The target is a DUF2383 domain-containing protein from Cytophagales.

Target sequence: MQDNRNQLTIDKLHELIQTNEDSVKGYSDAAEHLKDGELSTIFYRLSQQRALFREELKDCVRHLGGNDIENTKMSHTLTRLWMDFKSGLNGSDTVKIIDDCKKADVGAVQSYEEVIKSNPPEYIREIILNQLNLIKGTQTQLEEFKKNPN

Starting minibinder: MSKYKTFEEVTRARRKLGRPYLDVLAAREEAGGEPPTPEQQAVLDEMEQINEDFARYMATGKDPQ

The predicted pose of the binder on its target:
């Protein structure tokens, strides 16, 4: 009974770890493409933020008695969105880059919300909710940048 | 005025506190709602400070003051 609930939570955390790993690369690639400026700095910081979240989630997995990443059941949807983004990066203007990043992050928000709804232990839920709130703040920030790109 | 002066400082602080914070949250859940010990409260307060600086940092794209 308890092992099954912990394993469900561990599996969900592995999904979020992969989501954040993809975001790390995606935001880093976007920032390098933009080279310099305010948006590039924001994207580098978003990449660093997602790396921090990834490490915090790994700590949660270890605390629950799980190992590091179990790679047999990776989500392909969010990984494909970031791969498609990378493939189109050279042909994209700033607004397109913002839209693509927001689209991928909507997927991240949905993944976080699914994990919260799976009713993980409260101490895990608190950590996940804090991360989710920061990711949601990014949605608002990027939308404001799209409306006022300078 | 923010406690941490750069994004790198606050990020490093959050990473450093992450495991102690997790341990405090887990211990409090086992305790069933008892008030935090002074040691636990110090960790909770520091994480709150870090979260405030980190969120402001991410919202503005600028180093906290």
């Amino acid at each position: 009974m308890q092992d099954n609930r912990n394993q469900l939570t561990i599996d969900k955390l592995h999904e979020l770890i992969q989501t954040n790993e993809d975001s790390v690369k995606g935001y880093s690639d976007a920032a390098e493409h933009l080279k310099d400026g305010e948006l590039s700095t924001i994207f580098y910081r978003l990449s660093q933020q997602r790396a921090l979240f990834r490490e915090e989630l790994k700590d949660c997995v270890r605390h629950l008695g799980g190992n590091d990443i179990e790679n047999t059941k990776m989500s392909h949807t969010l990984t494909r969105l970031w791969m498609d983004f990378k493939s189109g990066l050279n042909g994209s203007d700033t607004v397109k880059i913002i839209d693509d990043c927001k689209k991928a992050d909507v997927g991240a928000v949905q993944s976080y919300e699914e994990v919260i709804k799976s009713n993980p232990p409260e101490y895990i839920r608190e950590i996940i909710l804090n991360q989710l709130n920061l990711i949601k703040g990014t949605q608002t920030q990027l939308e404001e940048f799209k409306k006022n790109p300078n | 005025m923010s406690k941490y002066k750069t994004f790198e400082e606050v990020t490093r602080a959050r990473r450093k506190l992450g495991r102690p914070y997790l341990d405090v949250l887990a211990a409090r859940e086992e305790a069933g709602g008892e008030p935090p010990t002074p040691e636990q409260q110090a960790v909770l307060d520091e994480m709150e400070q870090i979260n405030e600086d980190f969120a402001r940092y991410m919202a503005t794209g600028k180093d906290p003051q």

Every structure, and every judgment of whether a change helped, hurt or preserved binding, was computed rather than measured.

After R15L, Y57H and M58Q, the binder was predicted to hold the target about as tightly as the starting design, which remained the running best. On binder helix 1, Leu15 kept arginine's contact with target Leu52 and added Glu55. On helix 2, His57 largely lost tyrosine's packing against target Arg45, while Gln58 traded methionine's packing against target Arg45, Leu46 and Gln49 for hydrogen bonds to Gln49, Thr138 and the Leu134 backbone. The new bonds may have offset the lost packing.

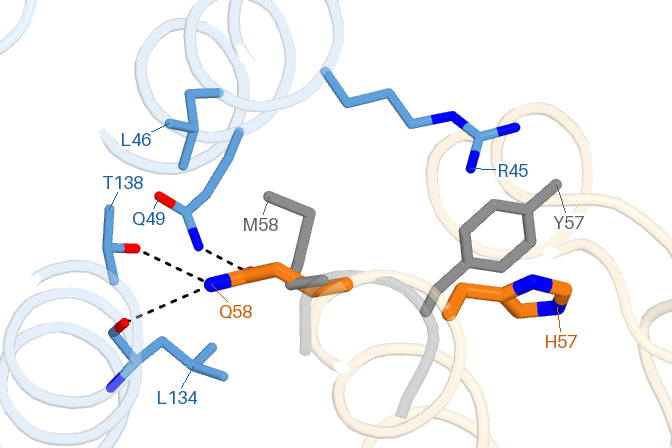
M58Q and Y57H near target Arg45, Gln49 and Thr138, with old side chains gray, new ones orange and target residues blue. Each close-up shows one of several predicted models, with close polar atoms joined by dashes; the text follows the consensus of the predictions, so the two can differ.

Once E29D was introduced, predicted binding became neither tighter nor weaker. On binder helix 1, Glu29 had touched target Glu122 and Tyr123 and hydrogen-bonded to their backbone. The shorter aspartate kept only the Tyr123 packing, suggesting that those bonds contributed little.

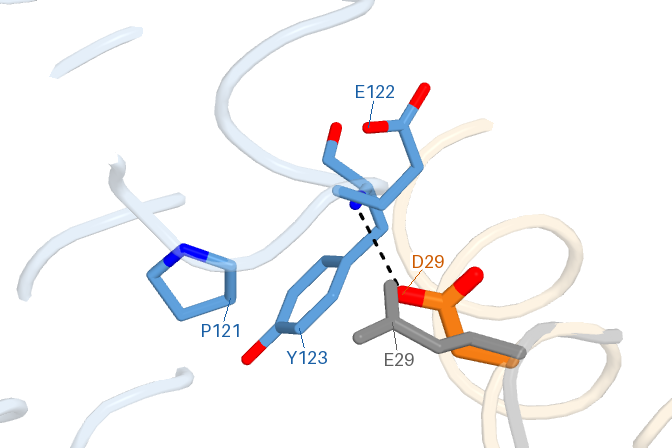
E29D beside target Glu122 and Tyr123.

The variant with R15M, E29G and K62N was computed to bind less strongly than the running best. Binder Met15 still met target Leu52, and loop residue 62 still only grazed target Arg45, but Gly29 lost glutamate's contacts. Glycine's flexibility may also have destabilized helix 1, although no change was isolated.

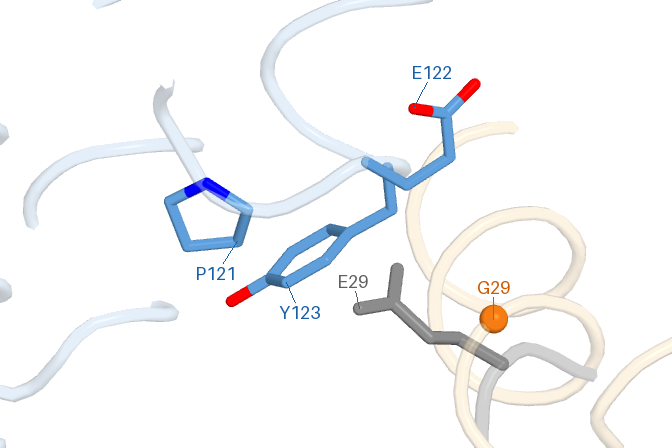
E29G beside target Glu122 and Tyr123.

With F7K, predicted binding suffered. On binder helix 1, Phe7 had rested against target Arg45 and Gln48, and lysine kept only Arg45. Replacing a broad ring with a positive charge beside an arginine probably cost more than a new hydrogen bond between binder Asp23 and target His63 could repay.

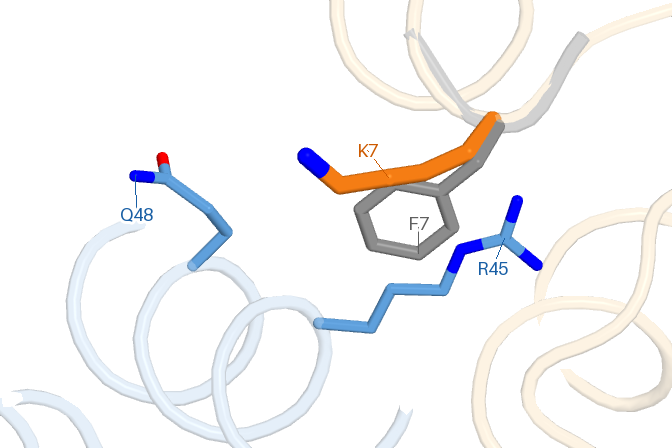
F7K beside target Arg45 and Gln48.

After Y57H alone, the binder's modelled grip roughly matched that of the running best. Tyrosine's packing against target Arg45 gave way to a hydrogen bond from the binder's backbone, so this helix 2 position did not seem to need the larger ring.

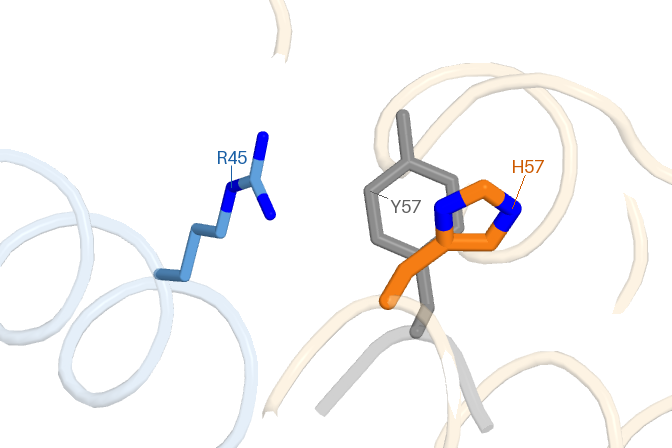
Y57H beside target Arg45.

Once G18F, E29A and G61Y were introduced, the design became a tighter binder in the prediction, and all three were carried forward in the new running best. Where glycine had made no stable contact, Phe18 on binder helix 1 lay against target Glu56, Asp59, Cys60 and Ile127. In the binder's loop, Tyr61 turned a glancing approach into packing against target Glu38 and Ile42, with a hydrogen bond to Glu38. Binder Ala29 gave up glutamate's contacts.

Elsewhere, binder Arg19 gained a salt bridge to target Asp59, binder Asp23 hydrogen-bonded to target His63, and binder Leu22 left target Ile127. The rings plausibly helped by covering surface that glycine could not reach, but the credit belonged to the combination.

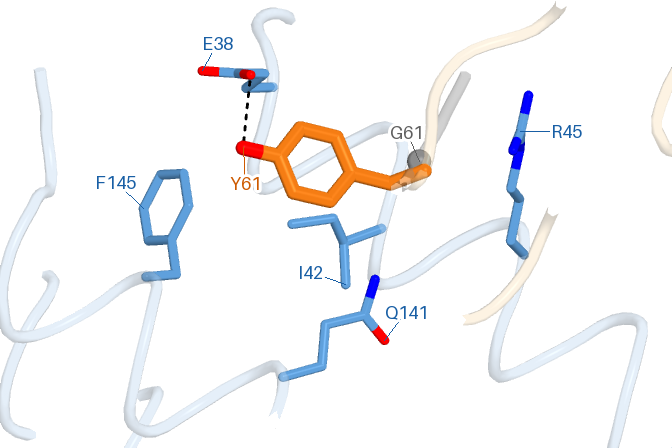
G61Y near target Glu38, Ile42 and Arg45.

The R14L, F18L and Y21F variant was predicted to bind far less strongly than the running best. On binder helix 1, Arg14 had formed a salt bridge with target Glu56 and a hydrogen bond with Asn130, neither possible for a leucine side chain. The binder sat differently, with its Leu14 against target Gln48 and Leu52, its Leu18 scarcely in contact, and its previously unengaged position 21 against target Leu52 and Glu56. Losing the polar anchor and the Phe18 ring together may have unseated the helix.

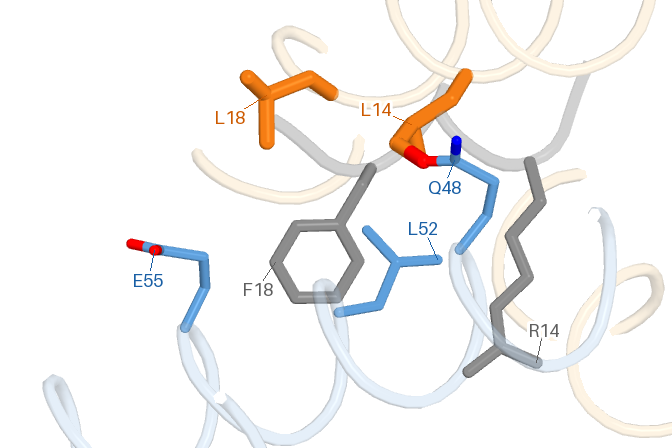
R14L and F18L near target Gln48, Leu52 and Glu55, with the old binder superimposed on the new pose.

As for Y61I, predicted binding was essentially unaffected. Isoleucine in the binder's loop kept the packing against target Glu38 and Ile42 without tyrosine's hydrogen bond, which therefore looked dispensable.

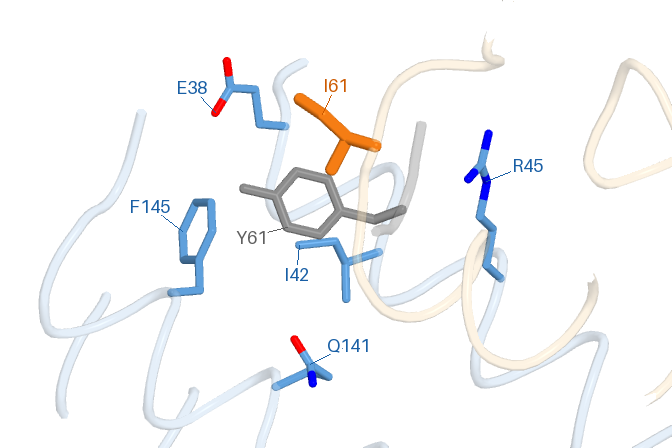
Y61I near target Glu38 and Ile42.

After M58Q, Y61G and D63R, the binder was expected to hold on about as tightly as the running best. Its Gln58 again hydrogen-bonded to target Thr138 and the Leu134 backbone. Its loop lost most of the packing at position 61 and the salt bridge from Asp63 to target Arg45, while its Phe54 and Tyr57 lost contacts with target Leu134 and Arg45, respectively. Either glutamine compensated or these contacts mattered little, which hinted that Phe18 underlay much of the earlier gain.

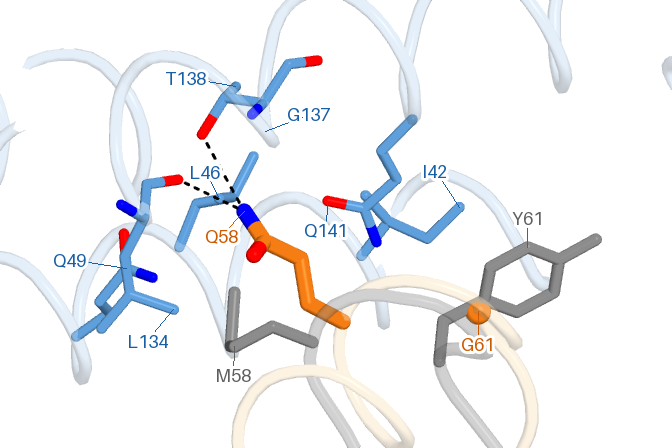
M58Q and Y61G near target Ile42, Leu134, Thr138 and Gln141.

Once F18K, D23L and N51S were introduced, predicted binding became far weaker. The binder could not be placed reliably, leaving its new contacts unknown. It had lost the Phe18 ring and the Asp23 side chain that bonded to target His63, whereas its Asn51 had only brushed target Asn130. Lysine may have been a poor match for target Cys60 and Ile127, despite the acidic residues nearby.

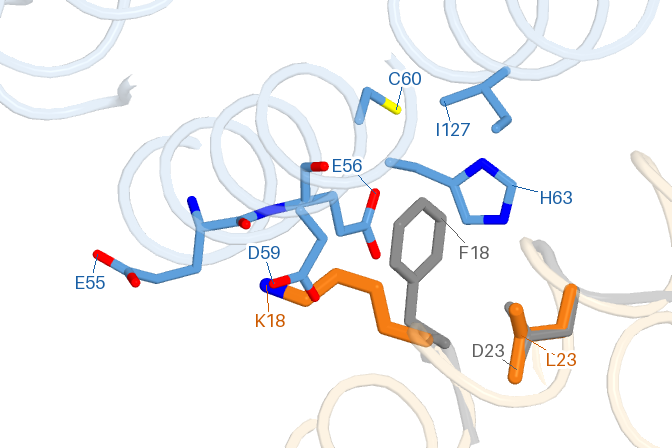
F18K and D23L, superimposed on the earlier pose, near target Asp59, Cys60, His63 and Ile127.

The variant carrying F18Y, L25G and D63E bound less strongly than the running best in the prediction. Binder Tyr18 kept target Glu56 and Ile127 but lost Asp59 and Cys60, and Gly25 on binder helix 1 gave up leucine's packing against target Glu126 and Ile127. Binder Glu63 preserved the salt bridge to target Arg45. The helix changes were thus the likelier causes, and new packing by binder Thr11, Tyr21 and Leu22 apparently did not compensate.

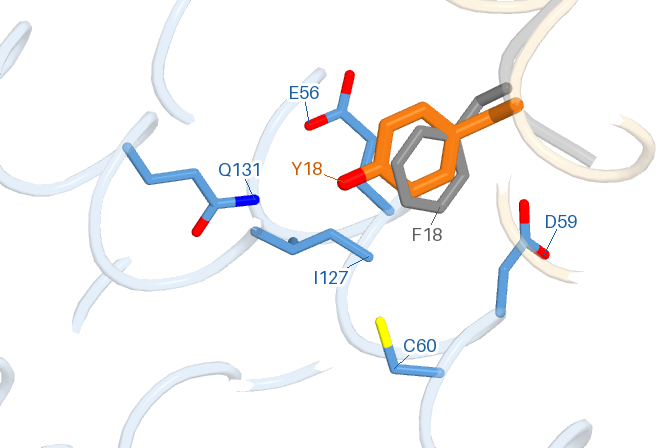
F18Y among target Glu56, Asp59, Cys60 and Ile127.

With N51M, predicted binding improved, and this variant became the running best. On binder helix 2, methionine settled against target Asn130, which asparagine had hardly reached. This change stood alone and so earned the credit, probably because a longer, flexible, nonpolar side chain covered more of the target.

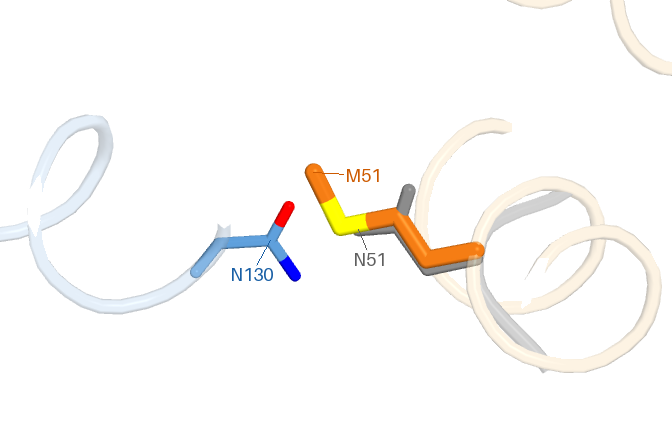
N51M beside target Asn130.

After M51R, M58Q and Y61L, the binder was predicted to hold on more loosely than the running best. Its Arg51 still met target Asn130 and added a salt bridge to Glu126, and its Gln58 hydrogen-bonded to target Gln49 and Thr138. Its Leu61 touched target Ile42 and Gln141 but lost Glu38, and backbone bonds from binder positions 57 and 61 to target Arg45 disappeared. Earlier tolerance at 58 and 61 cast suspicion on M51R, though a combined effect remained possible.

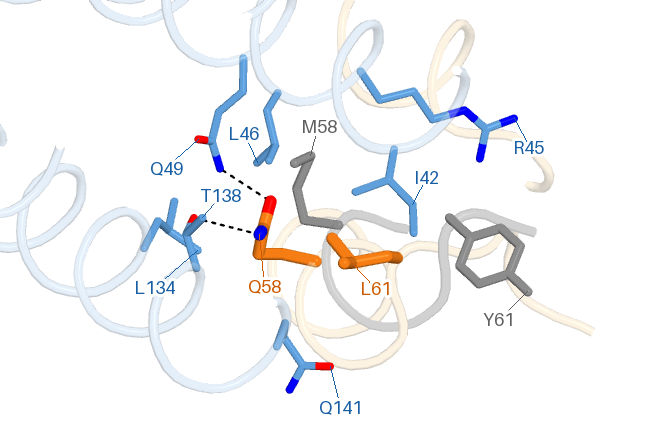
Y61L and M58Q near target Ile42, Gln49, Thr138 and Gln141.

Once Y61H was introduced, the design was computed to be neither a tighter nor a weaker binder. Histidine, another polar ring, preserved the loop's packing against target Glu38 and Ile42 and its hydrogen bond to Glu38, though not its backbone bond to Arg45.

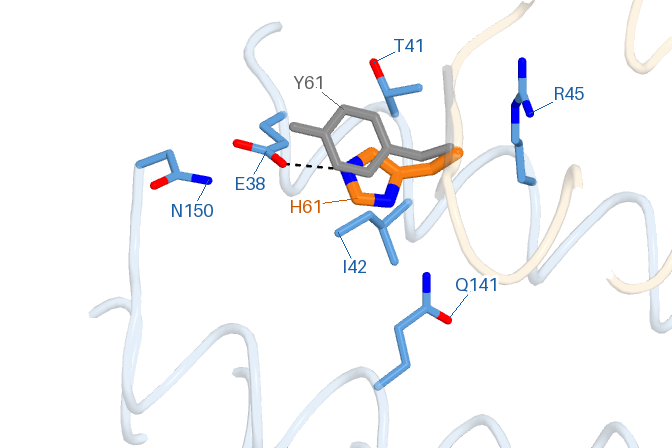
Y61H near target Glu38, Ile42 and Arg45.

The A29D variant was predicted to bind about as strongly as the running best. Unlike alanine, aspartate on binder helix 1 reached target Glu122 and Tyr123 and hydrogen-bonded to the Tyr123 backbone. Contacts here again seemed to count for little.

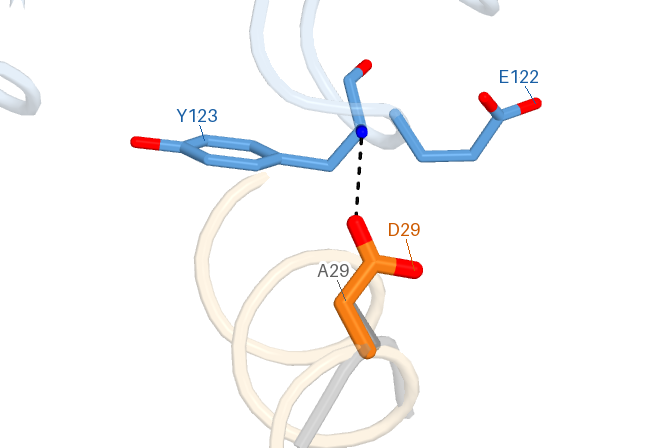
A29D beside target Glu122 and Tyr123.

With F7H, L22H and F54I, predicted binding suffered greatly. No dependable placement of the binder emerged. Previously, its Phe7 had covered target Arg45 and Gln48, its Leu22 had met target Asp59, Cys60, H​is63 and Tyr123, and its Phe54 had lain against target Gln49, Leu52 and Leu134. More polar or smaller side chains probably undermined packing on both binder helices at once.

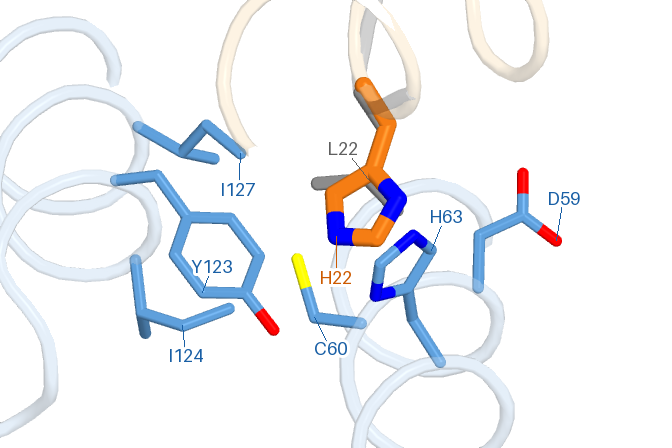
L22H, superimposed on the earlier pose, near target Asp59, Cys60, His63 and Tyr123.

After F18L, F54W and D63E, the binder's computed hold was far looser than that of the running best. Its Leu18 kept target Glu56 and Asp59 but missed Cys60 and Ile127. Its Leu22 shifted from target Tyr123 to Ile127, which its Leu25 no longer touched. Binder Trp54 and Glu63 kept their predecessors' partners, pointing to the loss of Phe18, although tryptophan's bulk could also have hurt.

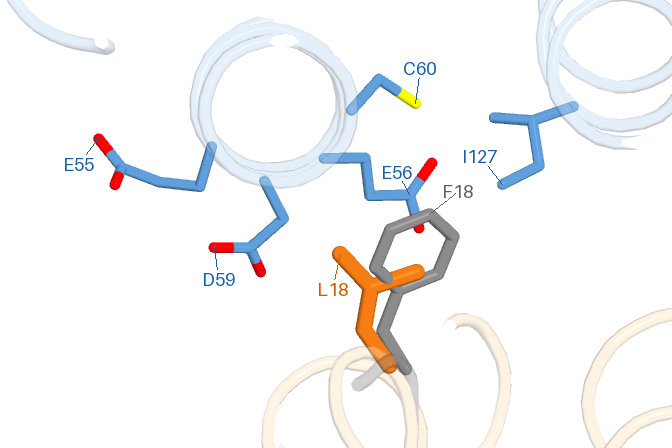
F18L among target Glu56, Asp59, Cys60 and Ile127.

The best design overall carried G18F, E29A, N51M and G61Y. It was predicted to bind far better than the starting design, with a confidently modelled interface.

Final sequence: MSKYKTFEEVTRARRKLFRPYLDVLAARAEAGGEPPTPEQQAVLDEMEQIMEDFARYMATYKDPQ

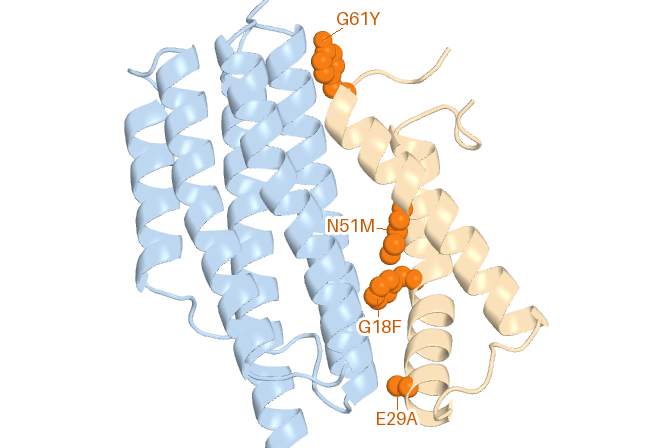
The final complex, with the target pale blue, the binder pale orange and side chains that differ from the start as orange spheres.

For this target, the predictions favored large nonpolar side chains along both binder helices. On helix 1, that meant Phe7 against target Arg45 and Gln48, Phe18 reaching target Cys60 and Ile127, and leucines at 22 and 25, alongside Arg14 paired with target Glu56. On helix 2, it meant Met51 against target Asn130 and Phe54 against target Gln49, Leu52 and Leu134. Of these binder positions, only 7 and 51 were changed alone, so the other preferences were inferred from combinations and contacts.

Binder positions 29, 57 and 61 accepted alternatives, and extra hydrogen bonds or salt bridges did not reliably help. The predictions disfavored lysine at 7, along with combinations that replaced Phe18, put glycine into helix 1, or swapped the nonpolar residues at 22 or 51 for polar or charged ones.